The target is the SEA domain of human transmembrane protease serine 11A: KKEYYHGSFKILDPQINNNFGQSNTYQLKDLRETTENLVDEIFIDSAWKKNYIKNQVVRLTPEEDGVKVDVIMVFQFPSTEQRAVREKKIQSILNQKIRNLRALPINASSVQVNAMSS

The starting antibody Fv, numbered sequentially along each chain, is: VH: QVQLVQSGAEVKKPGASVKVSCKASGYTSSVLIIHWVRQAPGQGLEWVGWIDMDLDVTFYAQKFRGRVTMTRDTSISTAYMELSRLRSDDTAVYYCARENYDLFTGELAYWGRGTLVTVSS VL: QAVLTQPPSVSGAPGQRVTISCTGSSSNIGSGLLVHWYQQLPGTAPKLLIYGRGYRASGVPDRFSGSKSGTSASLAITGLQAEDEADYYCQSLDSTSSVFVFGGGTQLTVL

Predicted starting complex, target first:
């Protein structure tokens, strides 16, 4: 059964804010794709590899010291039992992997994950 | 060129449900998010929620949770908003709107013409 | 009640400059989030006017401009013309909930 999780986190980089605006469409698209690829790698290189399907960045929000990302992560599990436990585990995997991520400087304390209700 | 074509006006009684459609046409990216925004007569704009057409995932304003359901049929590029347990203060024009795909920064660049829903006894 | 506060109405004579304020809070505009502006002519759907850090949507004259400071944003219209008579809405996100919030709207009258 497919389960959907909303994740958010902050990318710290003053240069990322130069990507907002119509004139910087390439840079904004590149950030979205880079972020999606990194989130893919996080879960493909985790205990949840077999359960992970994909993610999609759905929002990039500029803030003073970076960009807040909102992402929807899609997993498949035998049942919807224990969604609260899975939510915590997904949060833990993100927190763990993000600390060692060099491609994007993500504030690990900004990571939030919530299971989505339909 | 992007167009959002909405279904026609509806008249409903209190307690009923209404389902409004929004057909998207034109070139689209792989990501299509449709927002619903309503406007009661003489009042301002009120965000109802959005649906991600690819993922079939929804976000609703807290005020509408429990009464609104957003769905889609990707084969005809159409989003739907259903509002249940209607009351007279749900009388409004219901707009669908779309963000600019390449920015994802929250501006509603394209709007449908609106669907008037009237709730009266 | 709108989350973002706008004056209910403003007026100006042709050729004058008017401003429309949009006051939010630390959880939206004050967090550095973007403010977008919409024009709604009588009997029509809203139209995107100003977005992002003050960029004009396609076809919008350069006499329209947007700015933001602290917890407030402002739409300025110079060289006011009769066709500018419309309702104007600001919009932002709420950083704590990732939902959309609108201002209550401002009716602009051109005298």
């Amino acid at each position: 059964k497919k389960e959907y999780y909303h994740g958010s986190f902050k990318i710290l980089d003053p240069q990322i804010n130069n990507n907002f605006g119509q004139s910087n469409t390439y840079q904004l698209k590149d950030l979205r794709e880079t972020t999606e690829n990194l989130v893919d790698e996080i879960f493909i290189d985790s205990a949840w590899k077999k359960n992970y399907i994909k993610n999609q960045v759905v929002r990039l929000t500029p803030e003073e010291d970076g960009v807040k990302v909102d992402v929807i992560m899609v997993f498949q599990f035998p049942s919807t039992e224990q969604r609260a436990v899975r939510e915590k585990k997904i949060q833990s995997i993100l927190n763990q992997k993000i600390r060692n991520l060099r491609a994007l400087p993500i504030n690990a304390s900004s990571v939030q994950v919530n299971a989505m209700s339909s | 060129q992007v167009q959002l074509v909405q279904s026609g006006a509806e008249v409903k009684k209190p307690g009923a449900s209404v389902k409004v459609s929004c057909k998207a046409s034109g070139y689209t990216s792989s990501v299509l998010i449709i927002h619903w925004v309503r406007q009661a007569p003489g009042q301002g704009l009120e965000w109802v929620g959005w649906i991600d057409m690819d993922l079939d995932v929804t976000f609703y304003a807290q005020k509408f949770r429990g009464r609104v359901t957003m769905t889609r049929d990707t084969s005809i590029s159409t989003a739907y908003m259903e509002l249940s347990r209607l009351r007279s203060d749900d009388t409004a024009v219901y707009y669908c709107a779309r963000e600019n795909y390449d920015l994802f920064t929250g501006e509603l660049a394209y709007w449908g013409r609106g669907t008037l829903v009237t709730v009266s006894s | 009640q709108a989350v973002l506060t706008q004056p209910p109405s403003v007026s100006g004579a042709p050729g004058q400059r008017v401003t429309i304020s949009c006051t939010g809070s630390s959880s939206n505009i004050g967090s550095g989030l973007l403010v977008h502006w919409y024009q709604q002519l009588p009997g029509t759907a809203p139209k995107l006017l100003i977005y992002g850090r003050g960029y004009r949507a396609s076809g919008v004259p350069d006499r329209f401009s947007g700015s933001k400071s602290g917890t407030s944003a402002s739409l300025a219209i110079t060289g006011l013309q009769a066709e500018d008579e419309a309702d104007y809405y600001c919009q932002s996100l709420d950083s704590t909930s990732s939902v959309f919030v609108f201002g209550g709207g401002t009716q602009l009258t051109v005298l």

All structures and effects of sequence changes here are computed, not measured.

Round 1 sets the heavy-chain changes H:D102G and H:T105P against the starting design, and the computed result is negative for binding. H:Asp102 originally grazes target Thr25 and Leu28, and H:Thr105 rests against target Phe20. The variant has no reliable docked position, perhaps because glycine and proline reshape CDR-H3.

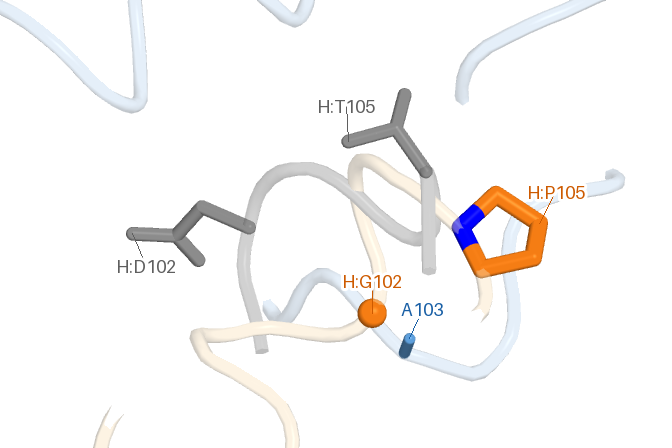
H:D102G and H:T105P near target Ala103, with the old binder overlaid on the new pose, old side chains gray, new ones orange and target residues blue. Here and below, any dashes link polar atoms that lie close in one sampled model; the text follows the consensus of the predictions, so the two can differ.

In round 2, the variant with H:F104Y and the light-chain change L:L33N has a looser predicted grip than before. H:Phe104 originally lies against target Arg32 and forms a backbone hydrogen bond with Leu60, while L:Leu33 contacts target Thr61. Both replacements add polarity, but the new pose is too uncertain to blame either.

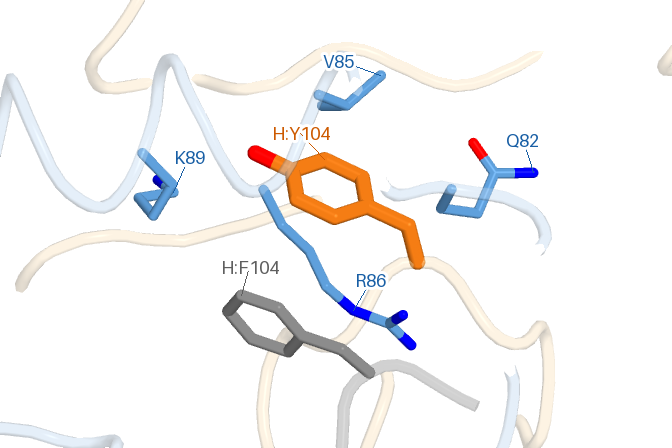
H:F104Y near target Gln82, Val85, Arg86 and Lys89, with the old binder overlaid on the new pose.

Round 3 combines H:L55H and L:Y51S, and binding-wise the variant is modelled as impaired. It cannot be placed confidently. Histidine may be a poor substitute for H:Leu55 against target Gln56 and Ile72, though the framework residue L:Tyr51, which has no stable target contact, could matter indirectly.

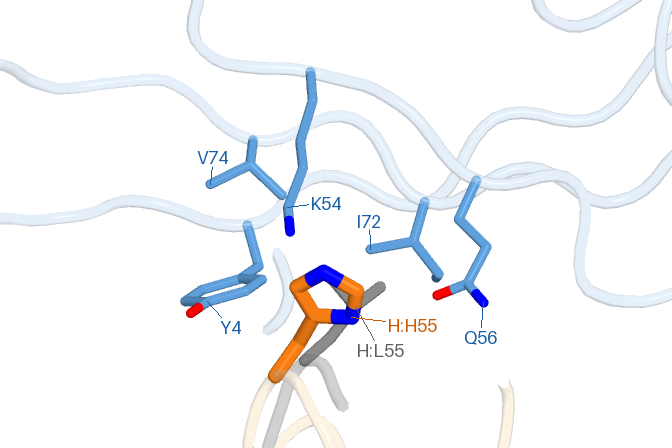
H:L55H with target Tyr4, Gln56 and Ile72.

In round 4, the predicted verdict on H:W50F, H:F59V and L:L33Q is reduced binding, so the start remains the running best. There, H:Phe59 meets target Met116, L:Leu33 meets Thr61, and H:Trp50 has no consistent partner. All three changes remove nonpolar surface, but no dependable pose shows the consequences.

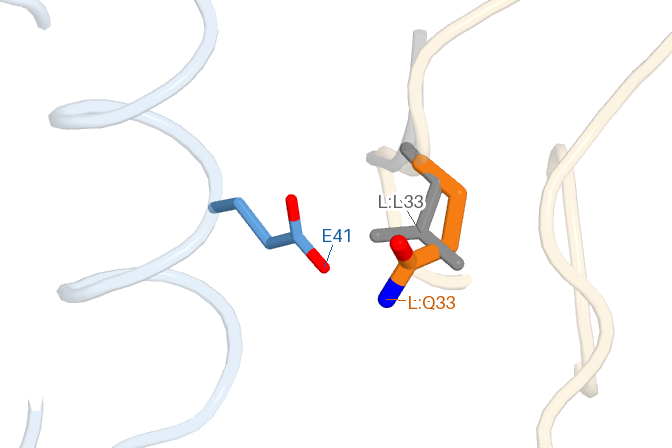
L:L33Q near target Glu41, with the old binder overlaid on the new pose.

Round 5 introduces L:L34F, which is expected to strengthen the complex and is carried forward. Phenylalanine keeps leucine's contact with target Pro62 and also reaches Phe20, suggesting that the larger ring fills this nonpolar patch better. H:Thr105 gives up Phe20, and L:Leu33 trades its Thr61 contact for a backbone hydrogen bond with Pro62. New hydrogen bonds also join H:Asp54 to target Gln56 and L:Arg53 to target Asn17.

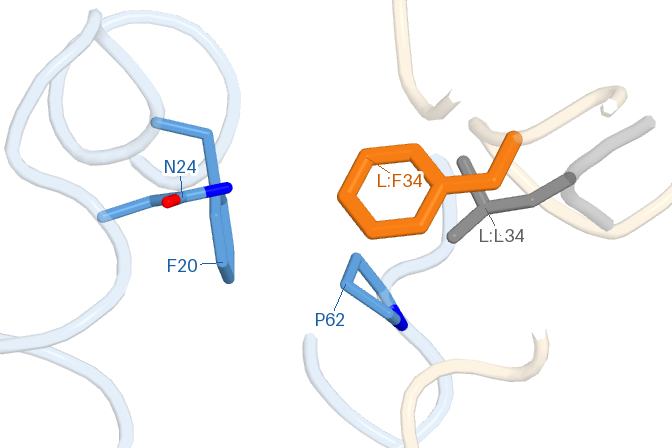
L:L34F with target Phe20, Asn24 and Pro62.

Round 6 brings H:D56G, H:V57A and H:T58A, flagged in the prediction as probably tighter than the running best, and all three are kept. H:Ala57 retains valine's contacts with target Tyr4, Ile72 and Met116. H:Ala58 only brushes the target, and H:Gly56, like the aspartate, makes no lasting contact. Smaller residues may let CDR-H2 settle closer, since H:Trp50 now reaches Ile72 and Met116, and H:Asp52 reaches Ile72. The losses include the salt bridge from H:Asp54 to target Lys54.

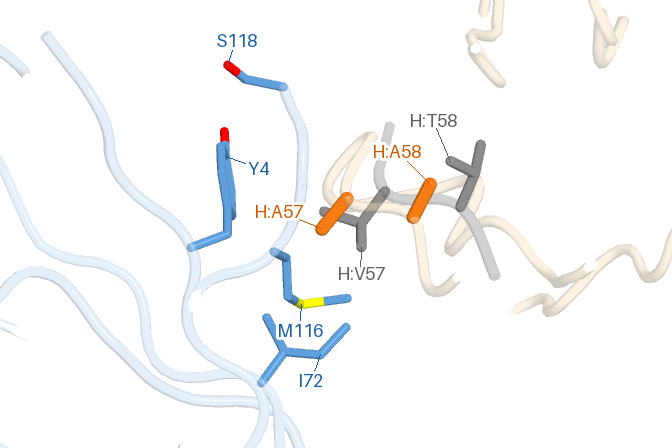
H:V57A and H:T58A with target Tyr4, Ile72, Met116 and Ser118.

Round 7 compares L:S31A and L:L33T with the running best; the computed result is positive for binding, and both are adopted. Where serine only skims target Glu63 and Glu64, L:Ala31 forms a backbone-to-backbone hydrogen bond with Glu64. L:Thr33 preserves leucine's contacts with target Thr61 and Glu63. A better-seated CDR-L1 is a plausible cause, though neither change is tested alone.

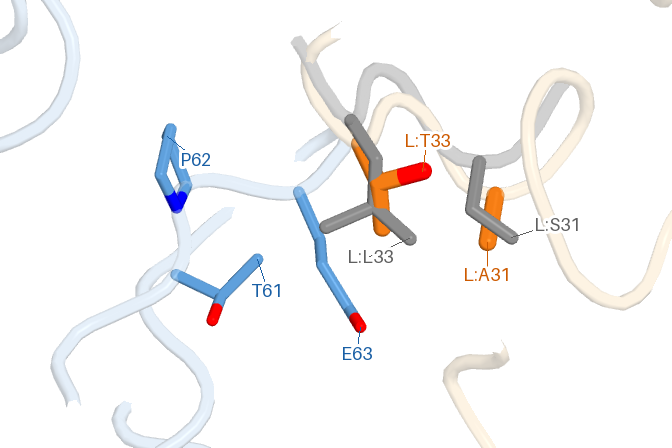
L:S31A and L:L33T with target Thr61, Pro62 and Glu63.

In round 8, the H:F59S, L:F34Y and L:T96N variant's modelled grip is looser than before. H:Ser59 loses the phenylalanine's contact with target His6, while L:Tyr34 stays on Pro62 and L:Asn96 gains a backbone hydrogen bond to Gln112. Weaker packing, including H:Ala57 leaving target Ile72, may outweigh that bond.

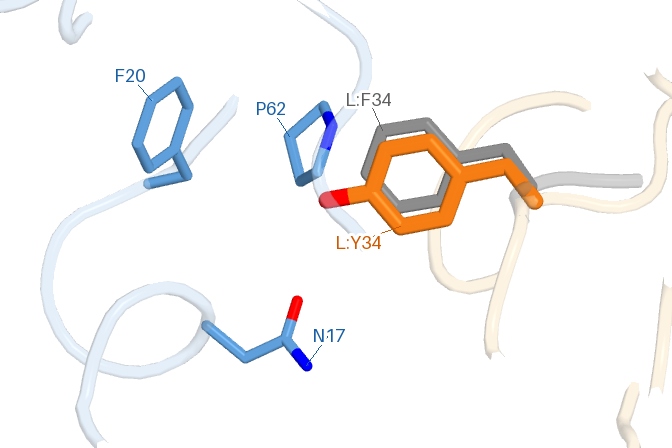
L:F34Y with target Asn17, Phe20 and Pro62.

Round 9 tries H:V31W, L:Y55H and L:T96Q, and predicted binding is greatly impaired. H:Trp31 extends valine's contact with target Gln56 to Arg32, Val57 and Val58. However, H:Ile33 loses Val58 and H:Asp54 loses its bond to Gln56, so the bulky ring may displace useful neighbours. L:His55 hydrogen-bonds to target Gly21 but leaves Gln22, and L:Gln96 stays peripheral.

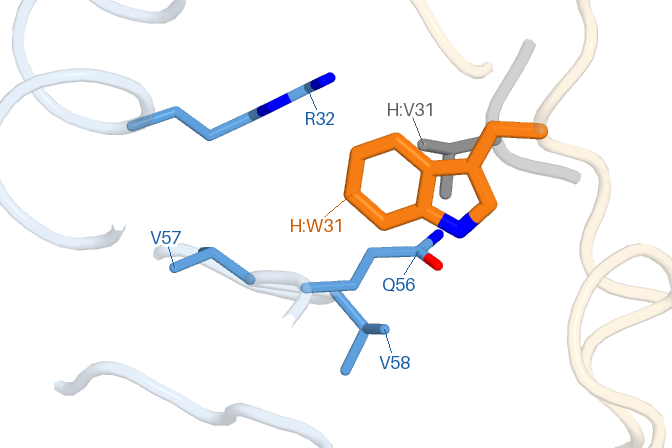
H:V31W with target Arg32, Gln56, Val57 and Val58.

In round 10, the computed verdict on L:Y55H alone is essentially unchanged binding, and tyrosine stays. Packing against target Gly21 and Gln22 gives way to a hydrogen bond with the Gly21 backbone. Elsewhere, H:Phe104 loses its hold on target Arg32 and Leu60 as H:Tyr101 bonds to Arg32. The drop in round 9 therefore probably involves its other changes.

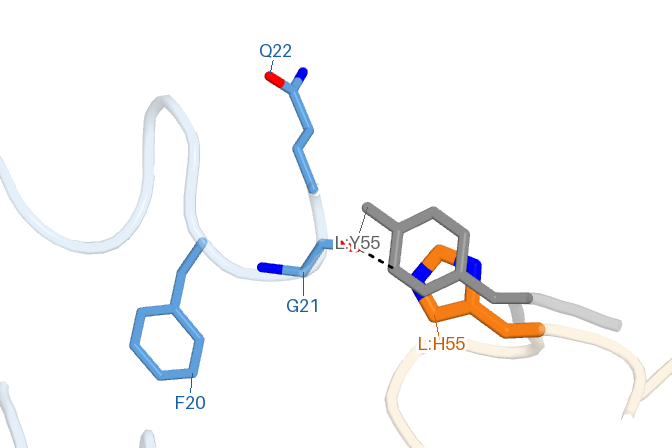
L:Y55H with target Phe20, Gly21 and Gln22.

Round 11 makes H:V31S, H:W50D and L:Y51Q, which are expected to leave the complex about as strong and are not adopted. H:Asp50 exchanges tryptophan's packing against target Val58, Ile72 and Met116 for a salt bridge with Arg59, and H:Asp54 regains target Lys54. H:Ser31 only grazes Gln56, and L:Gln51 stays out of steady contact. Charge pairing may offset the lost nonpolar contact.

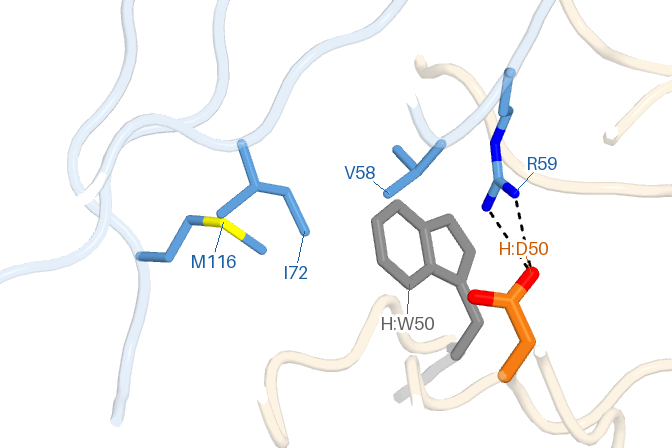
H:W50D with target Val58, Arg59, Ile72 and Met116.

Round 12 brings H:T105L, L:A31H and L:S95Q, flagged in the prediction as probably far looser than the running best. H:Leu105 makes firmer contact with target Phe20, but L:His31 leans on Glu64 without alanine's backbone bond. L:Gln95 also loses serine's hydrogen bonds to target Glu63 and Lys68. Larger side chains seem to disturb this close polar fit.

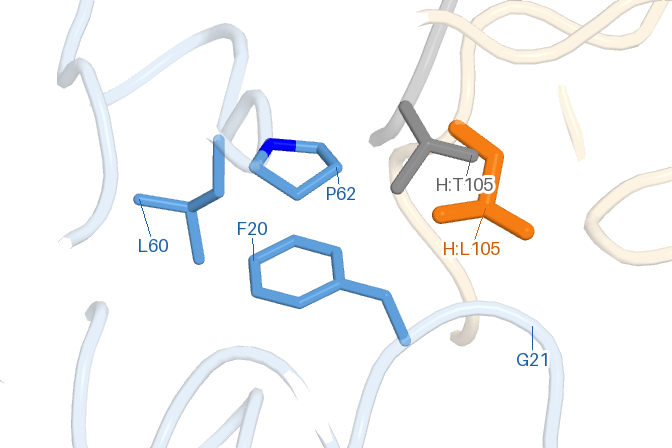
H:T105L with target Phe20, Gly21, Leu60 and Pro62.

Round 13 sets L:T33E, L:F34L and L:S98H against the running best, with a computed result strongly negative for binding. L:Glu33 trades target Thr61 and Glu63 for a salt bridge with Lys68. L:His98 keeps serine's bond to target Asp70 and adds His6, but loses Lys68. L:Leu34 still meets Pro62, although it undoes round 5. The whole pose shifts, so the new polar contacts may come at the expense of overall fit.

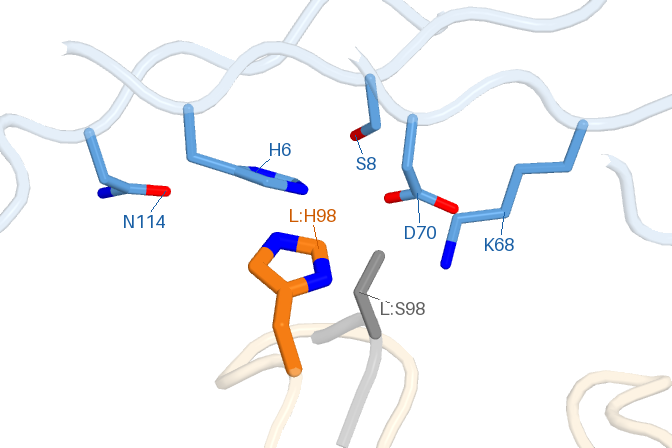
L:S98H with target His6, Lys68 and Asp70.

In round 14, the H:L55V and L:G32R variant's predicted grip is far looser than before. The shorter H:Val55 holds target Tyr4 but no longer reaches Gln56, Ile72 or Val74. L:Arg32 lies against target Glu63 and Glu64 without forming a salt bridge, and L:Ala31 loses its backbone bond to Glu64. Lost reach, lost glycine flexibility or both could be responsible.

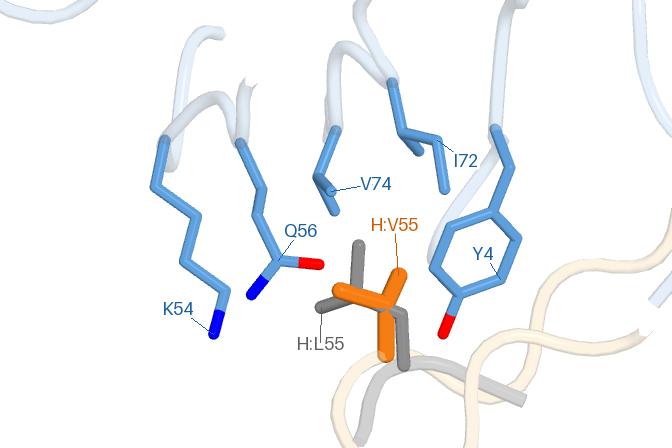
H:L55V with target Tyr4, Gln56, Ile72 and Val74.

The overall best comes from round 7 and is predicted to bind far better than the start. It carries H:D56G, H:V57A, H:T58A, L:S31A, L:L33T and L:L34F: VH: QVQLVQSGAEVKKPGASVKVSCKASGYTSSVLIIHWVRQAPGQGLEWVGWIDMDLGAAFYAQKFRGRVTMTRDTSISTAYMELSRLRSDDTAVYYCARENYDLFTGELAYWGRGTLVTVSS VL: QAVLTQPPSVSGAPGQRVTISCTGSSSNIGAGTFVHWYQQLPGTAPKLLIYGRGYRASGVPDRFSGSKSGTSASLAITGLQAEDEADYYCQSLDSTSSVFVFGGGTQLTVL

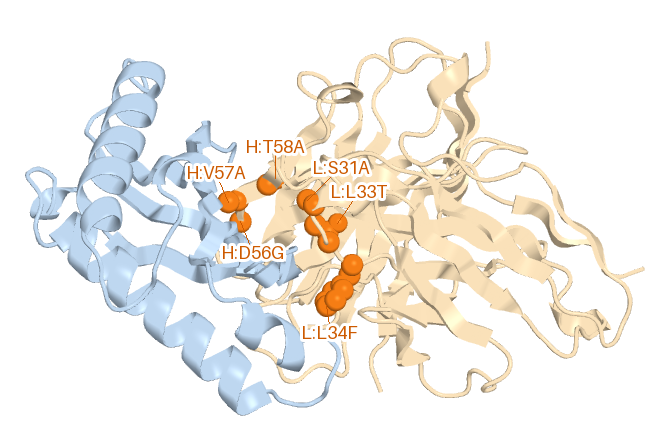
The final complex, with the target pale blue, the binder pale orange and changed side chains as orange spheres.

The predictions favor nonpolar cover over target Tyr4, Val58, Ile72, Val74 and Met116, supplied by H:Trp50, H:Leu55 and H:Ala57, with small residues at H:56 and H:58. They also favor phenylalanine at L:34, against target Pro62. The best design retains aromatic H:Phe59 on target His6 and H:Phe104 on Arg32 and Arg59, with acidic H:Glu99 paired to Arg59. Along target Glu63, Glu64, Lys68 and Asp70, the preference is for compact residues that allow close hydrogen bonding: L:Ala31, L:Ser95 and L:Ser98.

The predictions argue against adding bulk at those light-chain sites, L:32 or H:31, shrinking H:Leu55 or H:Phe59, and placing glycine and proline in CDR-H3. Each of these cautions rests on combined changes, so no single substitution is shown to be the cause.